# A helical minibinder against FlgD

The starting design is an 85-residue minibinder whose second helix lies across strands and loops of FlgD, the basal-body rod modification protein of Enterobacteriaceae.

Target: MAQISTVSGIEKLNTTLGSISGQIDNSQSLQASNLIGHGVMIHGTTVLAGTGSEEGAVTTTTPFGVELQQAADKVTATITDKNGAVVRTIDIGELTAGVHSFTWDGTLTDGSTAPNGSYNVAISASNGGTQLVAQPLQFALVQGVIRGNSGNTLDLGTYGTTTLDEVRQII

Starting design: SSMSNEELLEEIMELFRELFKEGPDEELEELWQEFLLMRVRYKRIERQGGGGEETERERRRLRRMLRRLKRRVERLRRRREAERQ

Backbone model:
Amino acid sequence: MAQISTVSGIEKLNTTLGSISGQIDNSQSLQASNLIGHGVMIHGTTVLAGTGSEEGAVTTTTPFGVELQQAADKVTATITDKNGAVVRTIDIGELTAGVHSFTWDGTLTDGSTAPNGSYNVAISASNGGTQLVAQPLQFALVQGVIRGNSGNTLDLGTYGTTTLDEVRQII
Amino acid sequence: SSMSNEELLEEIMELFRELFKEGPDEELEELWQEFLLMRVRYKRIERQGGGGEETERERRRLRRMLRRLKRRVERLRRRREAERQ
């Protein structure tokens, strides 16, 4: 029912189609510098959750996503804590091919709020009962640019470094 | 003086950039994760737009959170400086 979909605990982010890696030529360092302070979606499974200690605090989570090579009629996200215990399963439903990103509201299966910390998201996708390859995506923040011989590298802080062609979405 | 959330985010980002060049540690990584969540929250508030009372309350709450985080990051920096001496 529509209310179940709204209470599913995720909100889809508006996504921009395509990758920036195929569009970068002679101005790579200038384009990379414009990414400083931007969020990006890269391959990975980490989702962070945090709730402040003040009254009325809202739970915030970092986005997660999936890249699909073809349409799926069934997509499921499974969220596990640091010990590997499943704390939430979310039925996303049907997705087209391409990049899709979501925000989890931080609600666990038992209705409680996720403790602050790091979580993993596993994505399962199928079409007509056939399992599909689904590449999970995680949020990173570009803190800087490192100049190198073969082009510029994005500094993602804790997640280390990446190249522009590894960025799947800018947010 | 009173800094905006955008100015606080920029200042804190510079502190992290300095500290990651010196080397990561568990405390720095935990602070960075908290910062990521605050950056996500900042963008959500800005997408809401407007100057409504609720949105301004959210902005003020985030500003307090960012100020507290900045102090914790500066404390880590001071501890590292003391250890080098």

Helix 2 covers the target's Leu48, Phe139 and Leu141, helix 1 meets its Gln143, and arginines on helix 3 pair with its Glu54. All structures and binding outcomes here come from computation, not experiment.

Each variant is built on and compared with the baseline, the best design so far. Replaced residues belong to the binder, and their contact partners to FlgD.

## 1. Leu37, Arg39 and Val40

This variant has lysine in place of Leu37 and Val40, which both touch target Thr60, and isoleucine in place of Arg39, which hydrogen-bonds to the target's Gly37 backbone. Predicted affinity falls sharply. No reliable placement emerges, possibly because partly buried lysines are costly to strip of water.

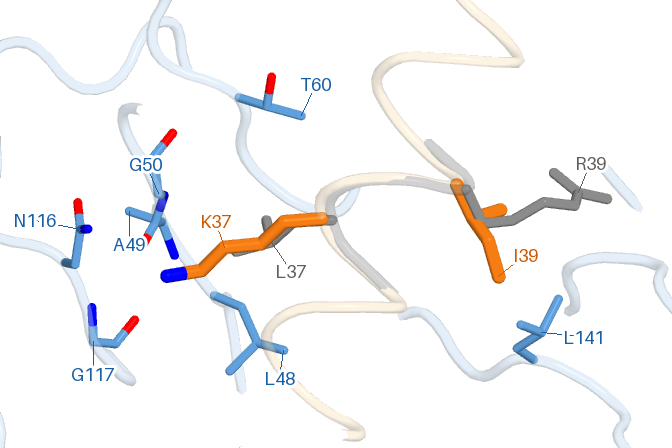
Ile39 and Lys37, overlaid on the baseline pose near target Leu48, Thr60 and Leu141, with old side chains gray, new ones orange and target residues blue. Each close-up shows one of several predicted models, with close polar atoms joined by dashes; a bond that most other predictions lack is treated as absent in the text.

## 2. Glu14 and Phe20

Arginine goes in place of Glu14, which has no lasting contact, and lysine in place of Phe20, which rests against target Gly157 and Thr158. For predicted binding, the pair is inconsequential. Lys20 forms a salt bridge with target Asp155, perhaps offsetting the lost ring contacts and a lost backbone hydrogen bond from binder Arg17. The baseline stays.

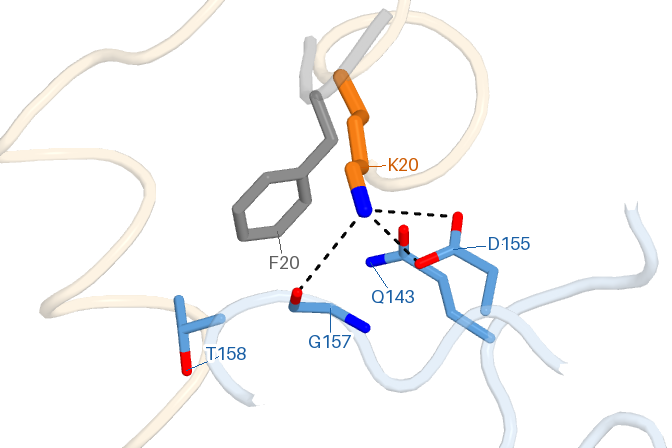
Lysine in place of Phe20, with target Asp155, Gly157 and Thr158.

## 3. Val40, Arg41 and Arg44

Lysine stands in place of Val40, glutamine in place of Arg41 and histidine in place of Arg44. Only the valine has substantial contacts, with target Thr60, Thr62 and Phe139. The modelled grip loosens greatly, and docking becomes uncertain. Lys40, shared with variant 1, is the likeliest cause.

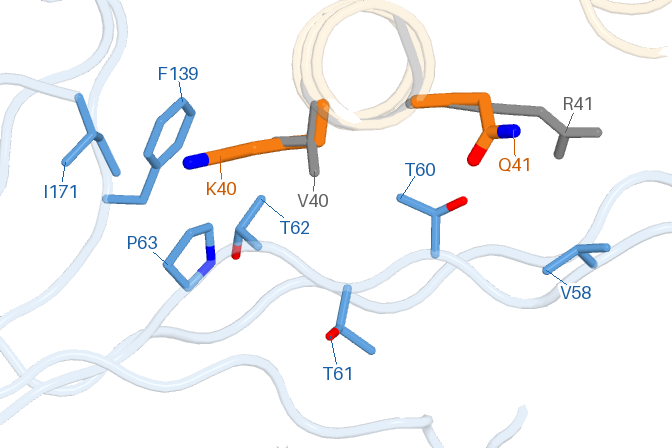
Lys40 and Gln41, overlaid on the baseline pose near target Val58, Thr60 and Phe139.

## 4. Phe16 and Leu36

Here leucine is in place of Phe16, which grazes target Gln143, and phenylalanine in place of Leu36, which touches target Leu48 and Leu141. Predicted binding is greatly diminished. No dependable complex forms; a rigid ring may fit poorly between the target leucines.

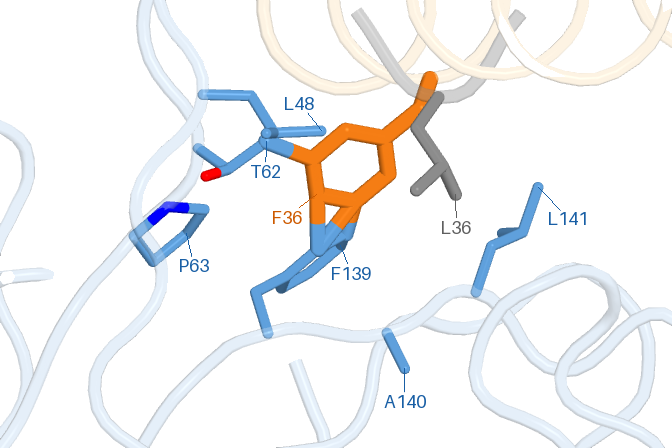
Phenylalanine in place of Leu36, with target Leu48, Phe139 and Leu141.

## 5. Met13, Phe20 and Arg39

Tyrosine goes in place of Met13 (against target Leu141 and Gln143), Phe20 (against Gly157 and Thr158) and Arg39 (against Gly37 and Leu141). If these replacements were made, binding would probably be compromised. Tyr13 and Tyr39 gain hydrogen bonds to the target backbone, but Tyr20 and binder Trp32 both leave target Gly157, which may outweigh the gains.

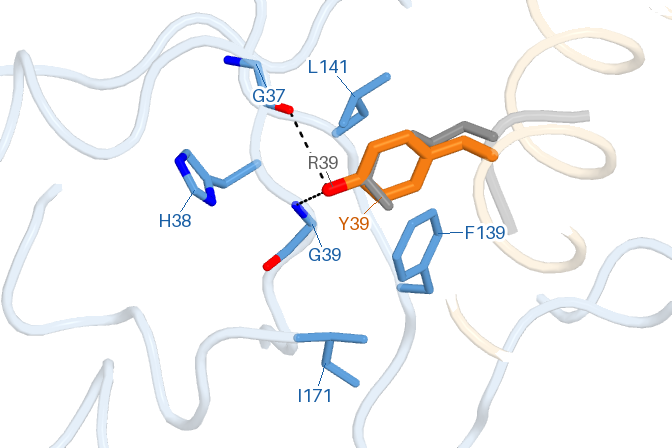
Tyrosine in place of Arg39, with target Gly37, Gly39, Phe139 and Leu141.

## 6. Val40 and Arg64

The variant carries alanine in place of Val40, beside target Phe139, and lysine in place of Arg64, which pairs with target Glu54. Computed affinity drops steeply, leaving no trustworthy pose. Lysine keeps the charge, so the likelier problem is a gap left by alanine.

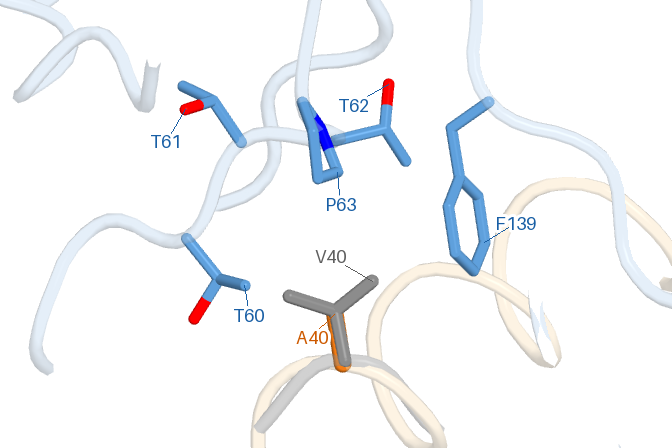
Ala40, overlaid on the baseline pose near target Thr60, Thr62 and Phe139.

## 7. Leu37 and Arg68

Phenylalanine stands in place of both Leu37, nestled among target Leu48, Ala49, Thr60 and Thr61, and Arg68, another partner of Glu54. For predicted binding, this is very harmful. The model cannot settle on a placement, and crowding at position 37 is a plausible reason.

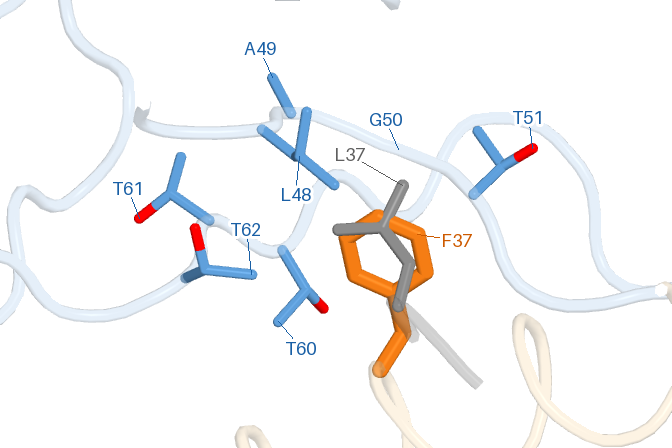
Phenylalanine in place of Leu37, with target Leu48, Ala49 and Thr60.

## 8. Phe20, Leu37 and Arg61

Isoleucine goes in place of Phe20 (against target Thr158), glutamate in place of Leu37 (against Leu48) and glutamine in place of Arg61 (paired with Glu54). The predicted grip loosens drastically, with no credible docking. Burying glutamate's charge may be responsible, though the replacements are not separated.

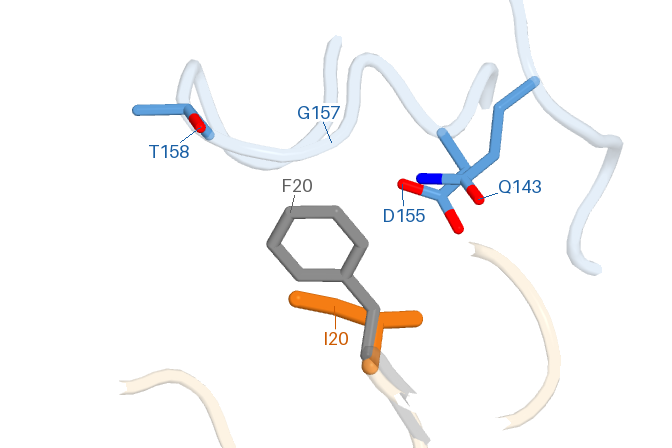
Ile20, overlaid on the baseline pose near target Gly157 and Thr158.

## 9. Phe16, Gln33 and Arg39

This variant has methionine in place of Phe16 (grazing target Gln143), glutamate in place of Gln33 (against Leu48) and lysine in place of Arg39 (bonded to Gly37). Modelled binding is much diminished. The pose is too uncertain to explain why, although a new charge beside target Leu48 could contribute.

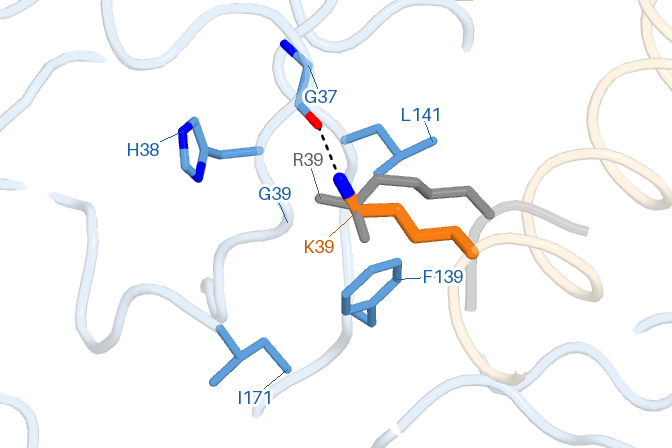
Lysine in place of Arg39, with target Gly37, Phe139 and Leu141.

## 10. Gln33, Arg39 and Arg72

Phenylalanine goes in place of Gln33 (against target Leu48), tryptophan in place of Arg39 (against Gly37 and Leu141) and lysine in place of Arg72 (no lasting contact). With these made, binding would probably be improved. Phe33 additionally reaches target Thr158 and Tyr159, while Trp39 keeps the Gly37 hydrogen bond and spreads over His38, Gly39 and Phe139. The rings plausibly bury more nonpolar surface, though neither is tested alone. All three replacements enter the baseline.

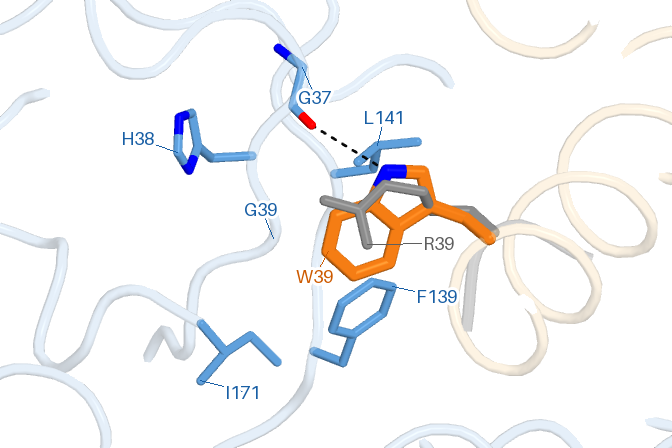
Tryptophan in place of Arg39, with target Gly37, His38, Phe139 and Leu141.

## 11. Phe16, Glu29 and Arg44

Threonine stands in place of Phe16 (grazing target Gln143), glycine in place of Glu29 (against Thr158) and methionine in place of Arg44 (brushing target Glu11). Predicted affinity falls a long way. The binder shifts, Thr16 and Gly29 lack steady contacts, and its Phe20 and Trp32 leave target Gly157. Glycine and threonine, both poorer helix formers, may unsettle this end of the binder.

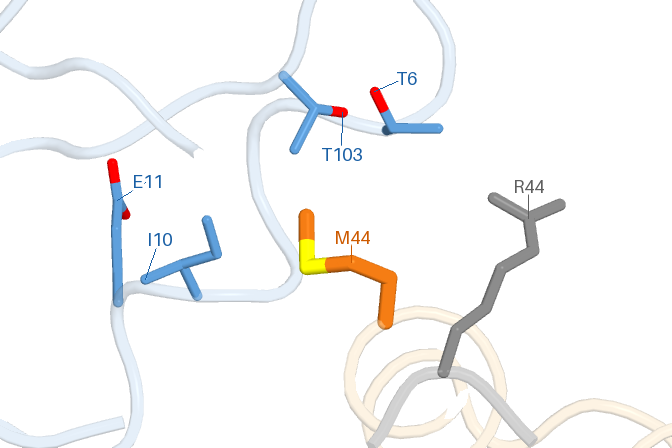
Methionine in place of Arg44, with target Glu11 and Thr103.

## 12. Arg17, Phe20 and Arg44

Here leucine is in place of Arg17 (bonded to target Gln143), isoleucine in place of Phe20 (against Gln143, Gly157 and Thr158) and histidine in place of Arg44 (brushing target Glu11). The set makes little difference to computed binding and is not kept. Leu17 retains the backbone hydrogen bond, which needs no particular side chain, and Ile20 still covers target Gly157 and Thr158. This tolerance points away from Ile20 in variant 8 and His44 in variant 3.

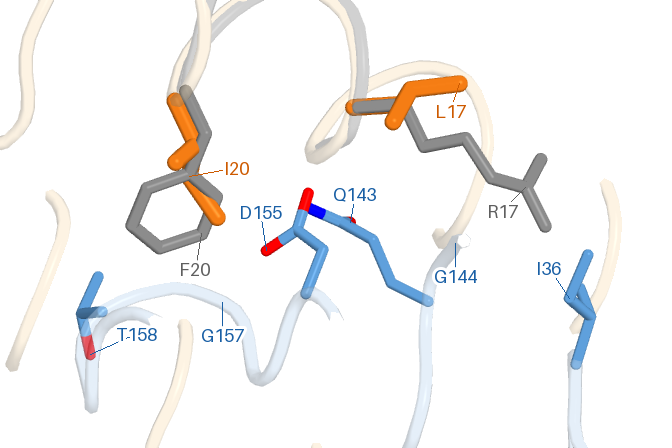
Ile20 and Leu17, with target Gln143, Gly157 and Thr158.

## 13. Trp32 and Arg44

Histidine goes in place of Trp32, which covers target Leu141, Gln143, Gly157 and Thr158, and glutamine in place of Arg44, which brushes target Glu11. The predicted grip tightens. His32 hydrogen-bonds to target Gln143 and Thr158, whereas Gln44 only skims the surface. A small polar ring probably suits this polar patch, although histidine is not tested alone. Both replacements join the baseline.

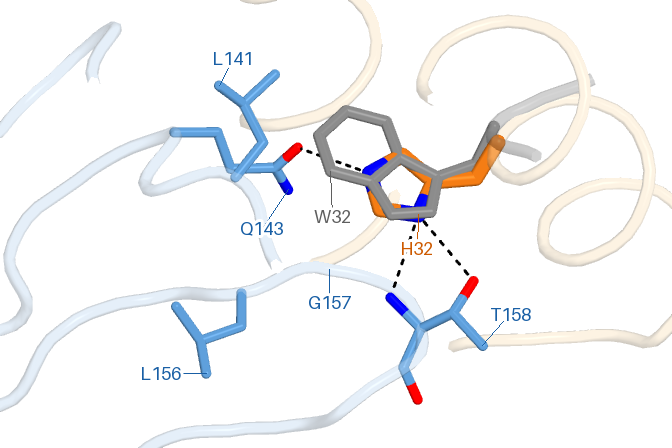
Histidine in place of Trp32, with target Gln143, Gly157 and Thr158.

## 14. Met13, Phe16 and Arg17

The variant has leucine in place of Met13 (against target Gly37 and Gln143) and Phe16, and alanine in place of Arg17; the latter two residues make only glancing contacts. Predicted binding is preserved, and the baseline stands. Leu13 touches target Leu141 and Gln143, and Ala17 also meets Gln143, perhaps offsetting binder His32's lost bond to it. Tolerance of Leu16 implicates Phe36 in variant 4.

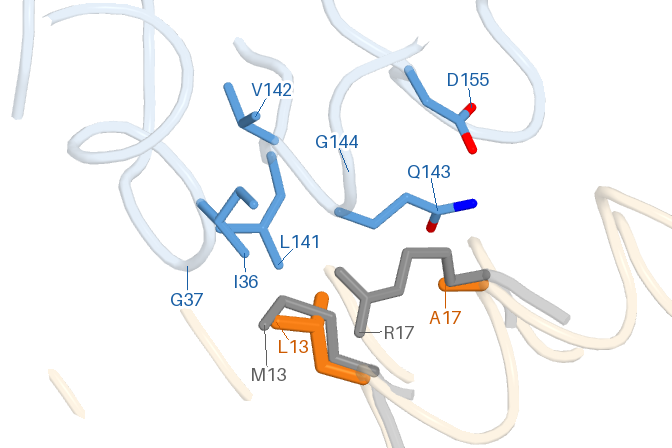
Leu13 and Ala17, with target Gly37, Leu141 and Gln143.

## 15. Arg61, Arg64 and Arg68

Tryptophan stands in place of Arg61, glutamate in place of Arg64 and lysine in place of Arg68, all three originally paired with target Glu54. If these were made, binding would probably be about the same, so the baseline holds. Trp61 leans on Glu54, but the salt bridges disappear. Exposed ion pairs compete with water and seem to add little here.

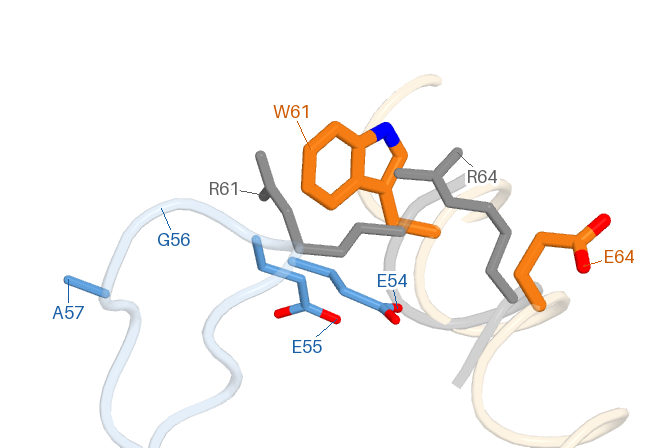
Trp61 and Glu64, with target Glu54 and Glu55.

## 16. His32, Arg47 and Arg68

Arginine goes in place of His32 (bonded to target Gln143 and Thr158), tyrosine in place of Arg47 (brushing target Leu13 and Asn14) and lysine in place of Arg68 (paired with Glu54). Modelled affinity falls sharply. The binder shifts: Tyr47 meets target Leu13 and Lys68 bonds to Ser53, but Arg32 holds no steady contact. Losing the ring at position 32 is the likeliest cause.

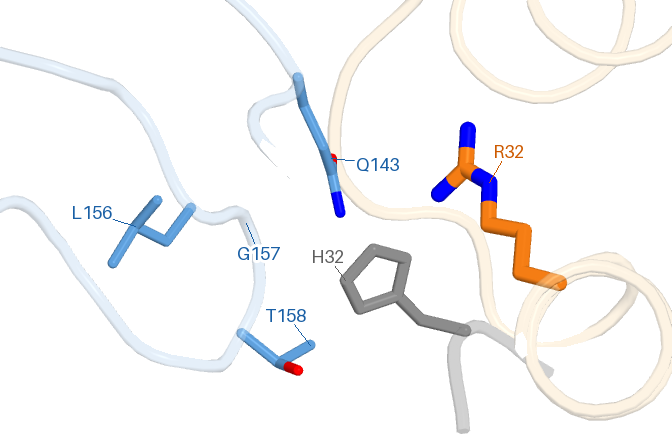
Arginine in place of His32, with target Gln143, Gly157 and Thr158.

## 17. Trp39 and Val40

Phenylalanine stands in place of Trp39 (over target His38, Gly39, Phe139 and Leu141) and asparagine in place of Val40 (against Thr60, Thr62 and Phe139). For predicted binding, the pair is inconsequential and is not kept. Phe39 retains target Phe139 and Leu141, and Asn40 retains Thr62 and Phe139. Being neutral and near valine's size, asparagine may fit where lysine and alanine seem not to.

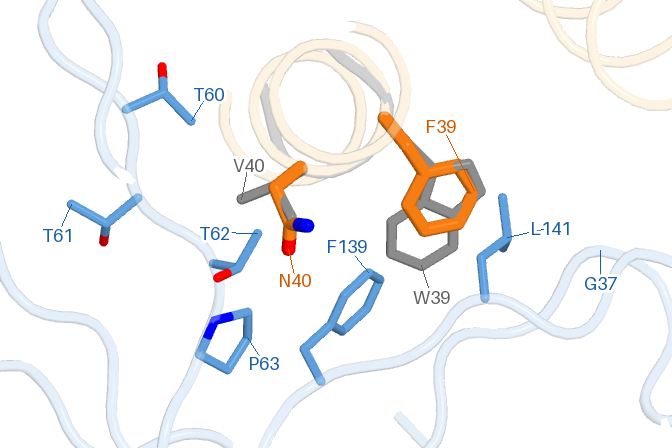
Phe39 and Asn40, with target Thr62, Phe139 and Leu141.

## What FlgD wants from a binder

The best design is variant 13, carrying His32, Phe33, Trp39, Gln44 and Lys72. It has a confidently modelled interface and far better predicted binding than the start.

Final design: SSMSNEELLEEIMELFRELFKEGPDEELEELHFEFLLMWVRYKQIERQGGGGEETERERRRLRRMLRRLKRKVERLRRRREAERQ

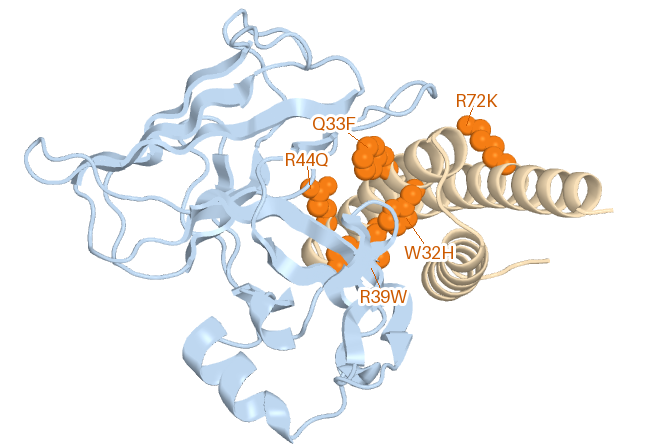
The final complex, with the target pale blue, the binder pale orange and side chains that differ from the start as orange spheres.

The predictions favor an interface carried by helix 2, though the evidence comes from combined replacements. They favor leucines at binder positions 36 and 37 against target Leu48, aromatic rings at 33 near target Tyr159 and at 39 over Phe139 and Leu141, and a neutral, valine-sized residue at 40. At 32 they favor histidine, bonded to target Gln143 and Thr158. Helix 1 accepts several substitutions, and the salt bridges from helix 3 appear dispensable.

The predictions argue against charge at 37 or 40, phenylalanine at 36 or 37, alanine at 40, arginine at 32 and, more tentatively, helix-weakening residues at 16 and 29.